# Editing a minibinder against papillomavirus protein E6

The target is protein E6 from Taupapillomavirus 1: MAKPMRIRSLCEETGSTASSILISCIFCLKLLTEEEKLLFDRKFLSLVWRGDSPFGICERCCWQRAQLDCILNRDCCLEADGVQALFQRPLCSLIVRCMCCLRPLSLEEKNWCAATGQTFMLVRRHWRSTCPTCLASL

The starting design is a 77-residue minibinder: MTIREEFVERTKRRYSGLSKGDLALLTFILLQVLETFMEQNAEYVRKGGEAHAEEFVSDFMERVKQDLDDLDEIAYN

Predicted structure:
């Protein structure tokens, strides 16, 4: 049986709840809060298994590492027209995560980024932009 | 060129293109990550002193690289 990638699936497999299951952050080793476990799944993040131990990521470490990744591994920044022209991909086919929180952007959010002139950053092989929630918090 | 001199030149080259805002953010976050790394490696830090400074920096930077590979796995696995 393949190891589950979602905390919800692990809870089902083990007879646990989000409040009862213990998930450590892979970076700081502190336990995720119940809210962080729910958010982990809502962001479509995948558990990392080290042996039989599942690891997720807490919100503080997520922000820290996502920002480091964007600073240290940035290849280019393009407006939506540039991305589509150079990489020949429409926004609807493009997976874009927030550079601050890693939440995947919906098509509406990607279109909003394009319409408001937000840039799309290529970080290694993956696209980043800034979701409306994180942009509002700046 | 010494190992220290080569490291300094490589670092200048790698970060010379960052904006002042990016450098400030990088510095702020790296200091937070370093603090966690030192807590997780308290025995090593306690023993270390200057004799292990180059090894400590190398180990820390390797941990940062590994962390970003792990982030990629969490986000895109």
């Amino acid at each position: 049986m393949a190891k589950p990638m979602r905390i919800r699936s692990l809870c089902e497999e083990t007879g646990s709840t989000a409040s009862s299951i213990l998930i450590s952050c892979i970076f700081c080793l502190k336990l995720l809060t119940e809210e962080e476990k729910l958010l982990f799944d809502r962001k479509f993040l995948s558990l990392v298994w080290r042996g039989d131990s599942p690891f997720g990521i807490c919100e503080r470490c997520c922000w820290q590492r996502a920002q480091l990744d964007c600073i240290l591994n940035r290849d280019c920044c393009l407006e939506a027209d540039g991305v589509q022209a150079l990489f020949q991909r429409p926004l609807c086919s493009l997976i874009v995560r927030c550079m601050c929180c890693l939440r995947p952007l919906s098509l509406e959010e990607k279109n909003w980024c394009a319409a408001t002139g937000q840039t799309f950053m290529l970080v290694r092989r993956h696209w980043r932009s800034t979701c409306p929630t994180c942009l509002a918090s700046l | 060129m010494t190992i220290r001199e080569e490291f300094v030149e490589r670092t200048k080259r790698r970060y010379s293109g960052l904006s002042k805002g990016d450098l400030a953010l990088l510095t702020f976050i790296l200091l937070q990550v370093l603090e966690t790394f030192m807590e997780q490696n308290a025995e090593y830090v306690r023993k270390g002193g200057e004799a292990h400074a180059e090894e400590f920096v190398s180990d820390f930077m390797e941990r940062v690289k590994q962390d970003l590979d792990d982030l990629d796995e969490i986000a895109y696995n």

Binder helix 2 lies against a target helix bearing Trp63, Gln64, Leu68, Ile71 and Leu72. Binder helix 3 runs past target Arg50, Arg65 and Arg124 to a nonpolar pocket around target Leu45, Val48 and Ile57.

All structures, and all verdicts on whether binding rises, falls or holds, are computed rather than measured. Each variant is made from, and compared with, the best design so far, called the incumbent. Edited residues always belong to the binder.

## 1. Asp22→Met + Ile29→Ser + Tyr76→Leu

Asp22 forms a salt bridge with target Arg74, and Ile29 rests against target Trp63, Gln64, Gln67 and Leu68. Tyr76 contacts target Arg97 and His126 and hydrogen-bonds to Arg128. The variant ranks far worse.

Ser29 reaches only target Leu68, while Met22 and Leu76 merely graze the surface. Lost packing and charge pairing are plausible causes, though the edits cannot be separated.

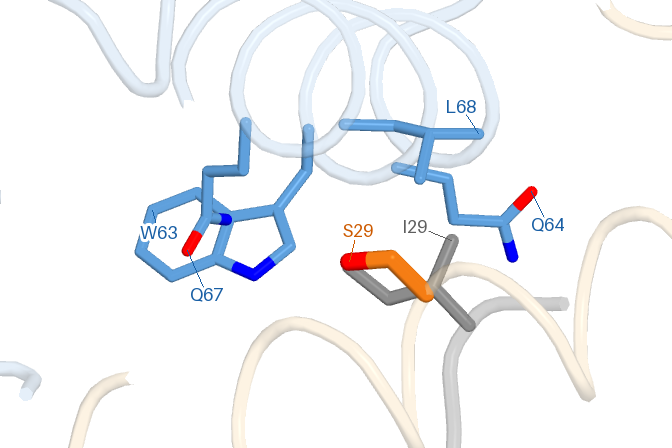
Ile29→Ser, with the old side chain gray, the new one orange, and target Trp63, Gln64, Gln67 and Leu68 blue. Here and below, any dashes link polar atoms that lie close in one sampled model; the text counts only contacts that most of the models share.

## 2. Leu25→Phe + Asp72→Glu + Tyr76→Asn

Leu25 touches target Trp63 and Ile71. Asp72 meets target Arg124 and hydrogen-bonds to His126, which binder Tyr76 also contacts. Computed binding goes down sharply.

Phe25 adds target Gln67, Glu72 pairs with target Arg124, and Asn76 bonds to target His126 but leaves Arg97 and Arg128. These exchanges do not readily explain so large a drop.

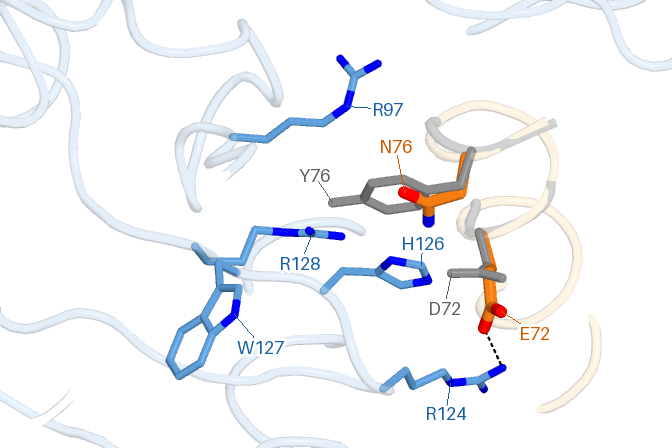
Tyr76→Asn + Asp72→Glu beside target Arg97, Arg124, His126 and Arg128.

## 3. Arg63→Gln

Arg63, in helix 3, has no lasting contact with the target. The edit is predicted to be neutral, and the incumbent stays. Gln63 finds no partner either, so the charge here probably matters little.

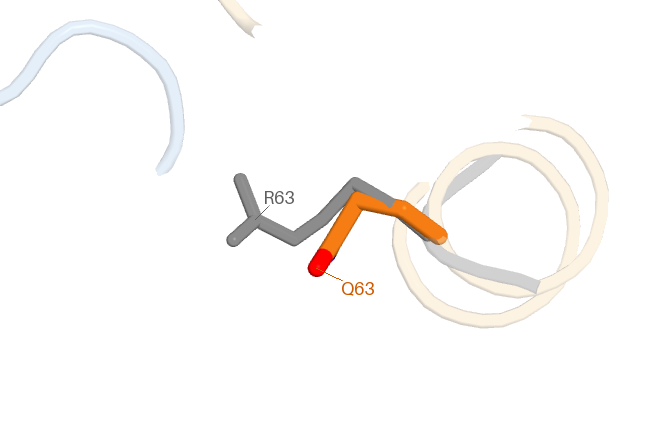
Arg63→Gln, with no target residue near enough to draw.

## 4. Asp67→Leu + Glu73→Asp + Tyr76→Thr

Asp67 and Glu73 form salt bridges with target Arg65 and Arg50, respectively, and Tyr76 bonds to target Arg128. The modelled interaction gets much weaker.

All three links disappear, leaving Thr76 with a backbone hydrogen bond to target Arg97. Leucine cannot balance an arginine's charge, and aspartate has less reach than glutamate, so helix 3 probably fits this basic surface less well.

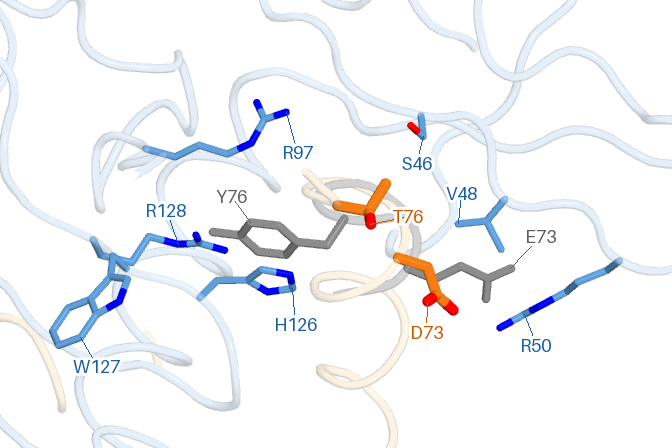
Tyr76→Thr + Glu73→Asp near target Val48, Arg50, Arg97 and Arg128.

## 5. Asp67→Leu + Ala75→Pro

Asp67 lies against target Phe27 while pairing with Arg65, and the backbone of Ala75 bonds to target Arg97. Together the edits are predicted to be strongly deleterious.

The binder shifts, the salt bridge is lost, and Pro75 meets target Ser46 and Val48. Proline may distort the helix, but Leu67 has now appeared in two large losses, suggesting that the acid matters.

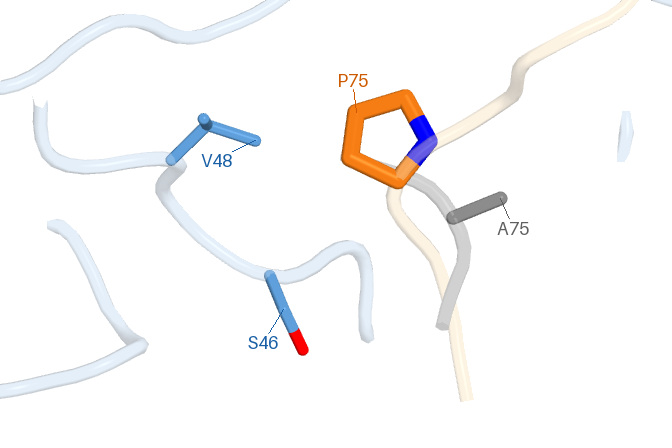
Ala75→Pro near target Ser46 and Val48, with the old binder laid onto the new pose.

## 6. Asp22→Lys + Val33→Gln + Thr36→Ile

Along helix 2, Asp22 pairs with target Arg74, Val33 touches target Arg65, and Thr36 touches target Cys28. This combination is predicted to weaken binding greatly.

Gln33 keeps its neighbor, but Ile36 loses contact and the salt bridge is gone. Placing lysine near an arginine probably contributes, as may reduced packing against target Trp63.

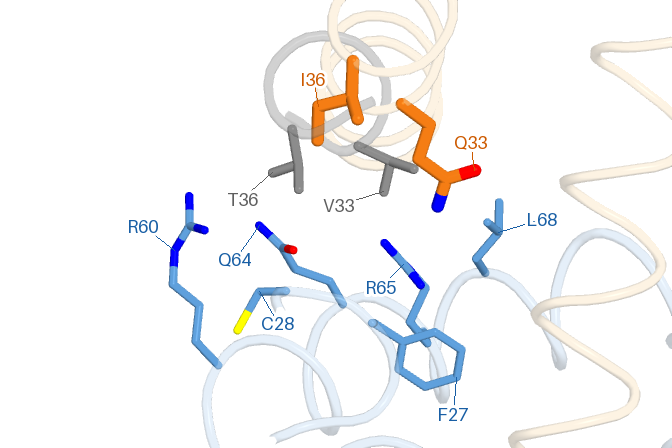
Val33→Gln + Thr36→Ile near target Phe27, Cys28, Gln64 and Arg65.

## 7. Leu68→Ile + Ile74→Val

Binder Leu68 contacts target Arg65, Leu68 and Asp69, while Ile74 sits among target Phe40, Leu45, Val48 and Ile57. Computed binding is essentially unchanged, and the starting design remains the incumbent.

Ile68 lies against target Asp69 and Arg124. Val74 loses target Ile57 but keeps the backbone hydrogen bond to Ser46. Both positions seem to tolerate modest changes that preserve aliphatic character.

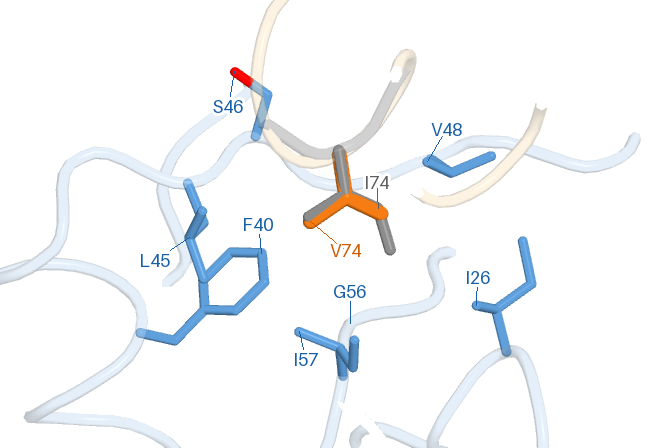
Ile74→Val among target Phe40, Leu45, Ser46, Val48 and Ile57.

## 8. Val8→Ile + Tyr15→Glu + Ile29→Val

In helix 1, Val8 has no stable target contact and Tyr15 only brushes target Leu72. Ile29 spans target Trp63, Gln64, Gln67 and Leu68. The variant ranks better and becomes the incumbent.

Val29 keeps all those partners except Gln67. Ile8 grazes target Leu86 and Phe87, Glu15 grazes target Cys77, and binder Glu73 loses its salt bridge. The contacts offer no clear source for the gain.

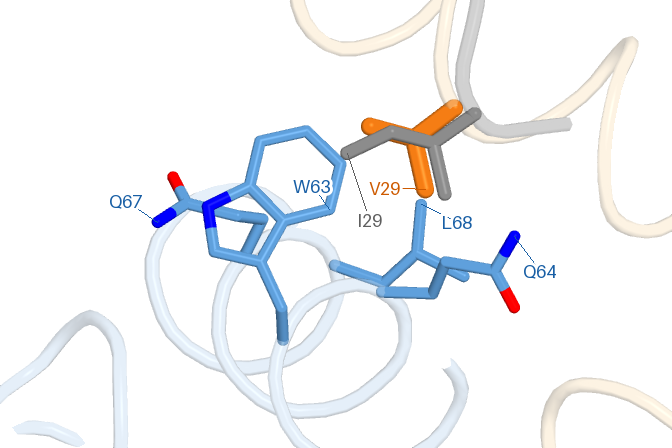
Ile29→Val against target Trp63, Gln64, Gln67 and Leu68.

## 9. Arg4→Asn + Val29→Thr + Asn77→Asp

Arg4 bonds to the backbone of target Leu86 and touches Phe87. Val29 contacts target Trp63, Gln64 and Leu68, and the Asn77 backbone bonds to target Ser46. Computed binding falls steeply.

Asn4 loses contact, Thr29 loses target Trp63, and Asp77 only skims target Ser46. Threonine resembles valine in shape, so its hydroxyl may be unwelcome here, like serine's earlier, although the other edits could matter as much.

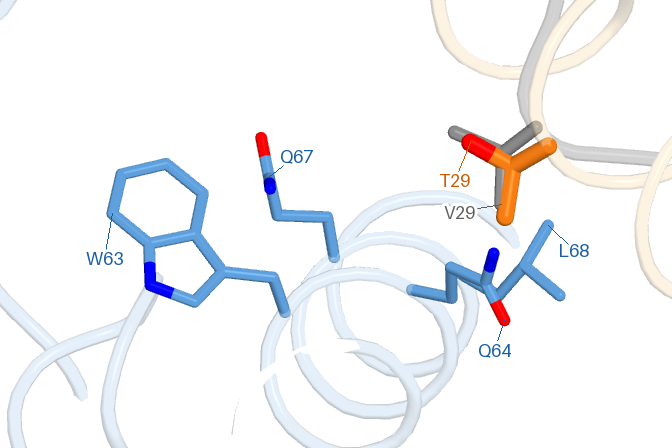
Val29→Thr beside target Trp63, Gln64, Gln67 and Leu68.

## 10. Asp67→Phe + Asp70→Trp + Leu71→Gln

Asp67 and Asp70 pair with target Arg65 and Arg50, while Leu71 nestles among target Arg65, Asp69 and Leu102. The result ranks far worse.

The binder cannot be placed reliably, so its new contacts are unknown. Exchanging two acids for bulky rings and a leucine for an amide probably spoils both charge and shape complementarity.

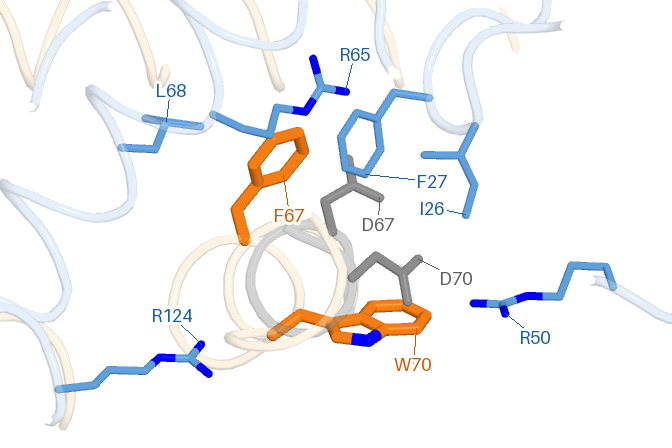
Asp67→Phe + Asp70→Trp, laid onto the earlier pose, near target Ile26, Phe27, Arg50 and Arg65.

## 11. Asp67→Glu + Leu68→Ala + Asp69→Leu

Binder Asp67 and Asp69 pair with target Arg65 and Arg124. Between them, binder Leu68 contacts target Arg65, Leu68, Asp69 and Leu72. The modelled interaction gets weaker.

Glu67 preserves its salt bridge, but Ala68 scarcely reaches the target and Leu69 has no steady partner. Since binder Asp72 takes over the pairing with target Arg124, lost packing at position 68 is a likely cause.

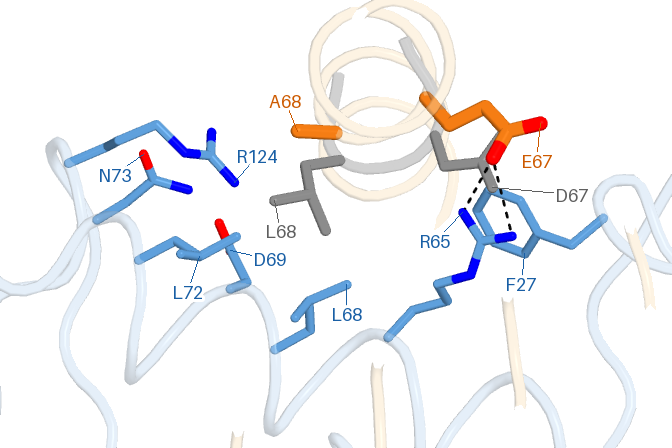
Leu68→Ala + Asp67→Glu near target Phe27, Arg65, Leu68, Leu72 and Arg124.

## 12. Lys20→Glu

Lys20, in helix 2, makes no persistent target contact. The edit is predicted to strengthen binding and is carried forward.

Glu20 also has no partner, so direct contacts do not explain the gain. A more negative binder may suit this arginine-rich site, or glutamate may stabilize the start of the helix.

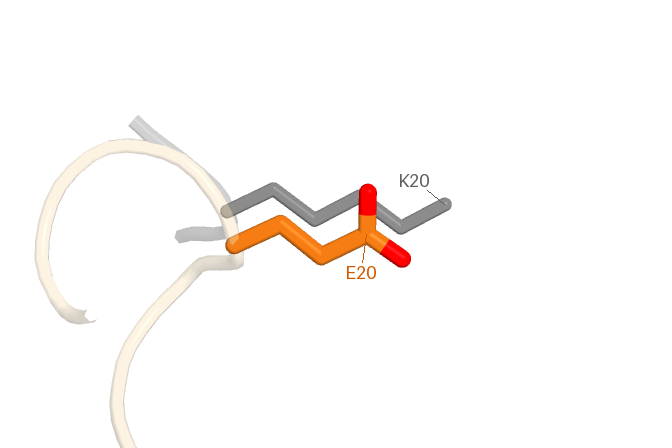
Lys20→Glu, with no target residue close enough to show.

## 13. Ile74→Met

Ile74 occupies the pocket lined by target Phe40, Leu45, Val48 and Ile57. The variant ranks about the same and is not kept.

Met74 gives up target Leu45, gains Ile26 and Gly56, and retains the backbone bond to Ser46. The pocket apparently accepts a flexible nonpolar chain as readily as a branched one.

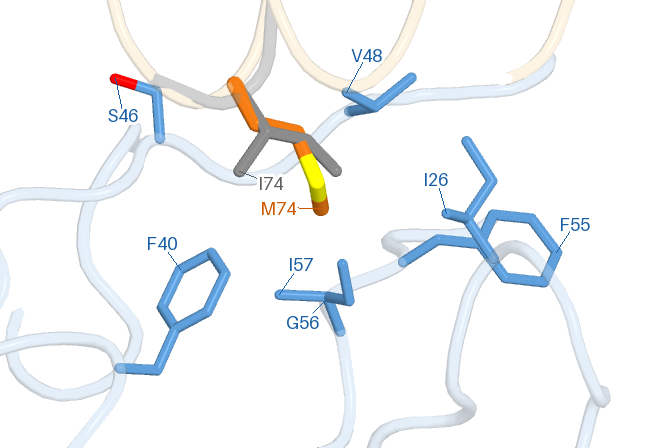
Ile74→Met among target Ile26, Phe40, Val48, Gly56 and Ile57.

## 14. Glu15→Tyr + Leu30→Met

In the incumbent, Glu15 lightly brushes target Leu72, and Leu30 rests on target Leu68. Computed binding goes up, and both edits are retained.

The restored Tyr15 now lies against target Leu72, while Met30 keeps target Leu68. Better coverage of these neighboring leucines is a reasonable explanation, but neither edit can be credited alone.

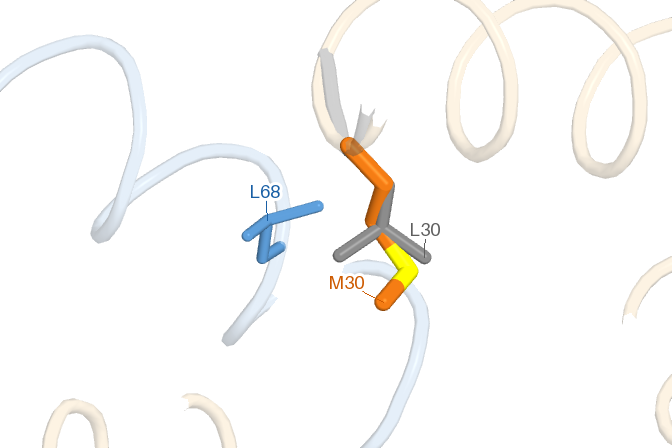
Leu30→Met beside target Leu68.

## 15. Tyr15→Val + Ile74→Tyr

Tyr15 covers target Leu72, and Ile74 contacts target Leu45, Val48 and Ile57. The pair is predicted to be highly deleterious.

Val15 loses contact. Tyr74 reaches further, hydrogen-bonding to the backbone of target Phe55 and Gly56, while binder Asp70 loses target Ile26. The ring may crowd the pocket despite its added contacts, and lost packing at position 15 may contribute.

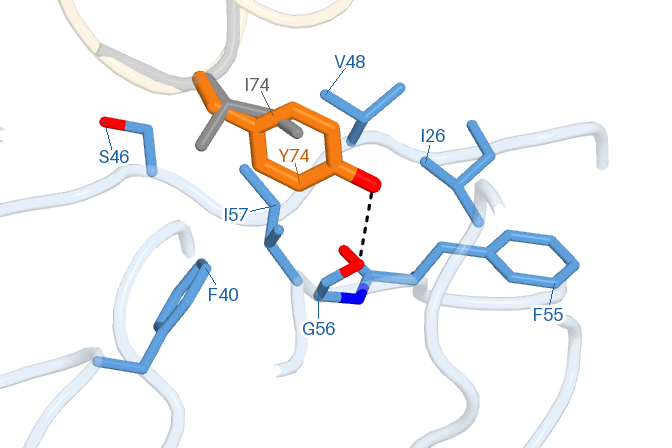
Ile74→Tyr among target Ile26, Phe40, Val48, Phe55, Gly56 and Ile57.

## 16. Leu68→Asn + Asp72→Glu

Binder Leu68 sits against target Arg65, Leu68, Asp69 and Leu72, whereas Asp72 now only skims target Arg124 and His126. This variant ranks worse.

Asn68 makes just a backbone hydrogen bond to target Arg124. Glu72 pairs with that arginine in place of binder Asp69 and bonds to target His126. As with alanine at position 68, new polar links nearby seem unable to repay the lost packing.

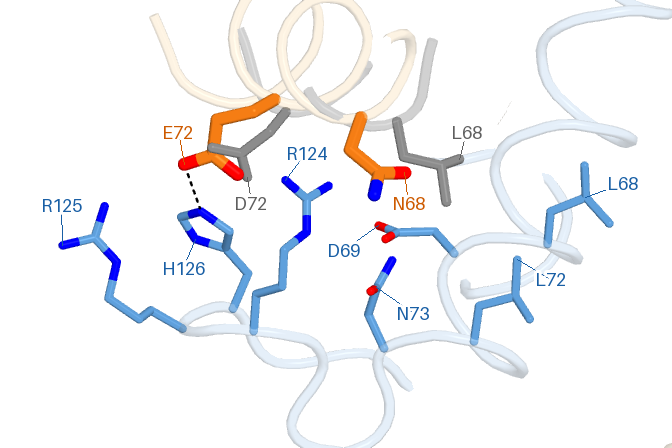
Leu68→Asn + Asp72→Glu near target Leu68, Asp69, Leu72, Arg124 and His126.

## 17. Tyr76→Asn

Tyr76 lies against target Arg97 and His126 and bonds to Arg128. The modelled interaction holds steady, and the incumbent stays.

Asn76 touches and hydrogen-bonds to target His126, which may compensate for the missing ring. This suggests that the loss in variant 2 arose from Leu25→Phe, Asp72→Glu or the combination, although the surrounding sequence has since changed.

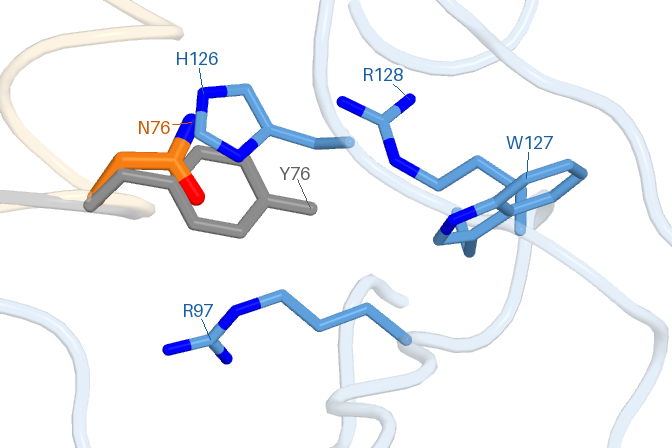
Tyr76→Asn beside target Arg97, His126, Trp127 and Arg128.

## The final design and what the target wants

The best design overall is variant 14: MTIREEFIERTKRRYSGLSEGDLALLTFVMLQVLETFMEQNAEYVRKGGEAHAEEFVSDFMERVKQDLDDLDEIAYN

It carries Val8→Ile + Lys20→Glu + Ile29→Val + Leu30→Met, ranks far better than the start, and has a confidently predicted interface.

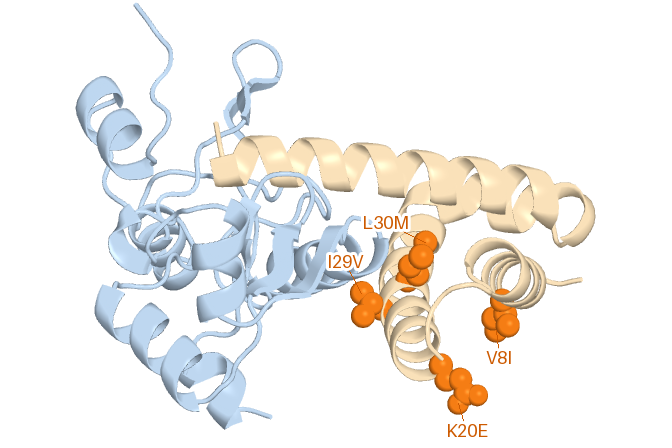
The final complex, with the target pale blue, the binder pale orange, and side chains that differ from the start as orange spheres.

Against the target helix, the predictions favor a nonpolar binder face: Leu25, Leu26, valine or isoleucine at 29, and Met30 together with Tyr15. At its edge, binder Asp22 pairs with target Arg74. Outside the contact surface, they prefer glutamate to lysine at binder position 20, the only gain traced to a single edit.

In helix 3, they favor acids at 67, 69 and 70, facing target Arg65, Arg124 and Arg50, interleaved with aliphatic residues: leucine or isoleucine at 68, leucine at 71, and isoleucine, valine or methionine at 74. Position 76 accepts tyrosine or asparagine.

The predictions disfavor removing the acids at binder positions 22, 67 and 70, making 29 polar, shrinking 68 or making it polar, and placing tyrosine at 74 or proline at 75. These cautions come from combined edits, so each is an inference about the individual position.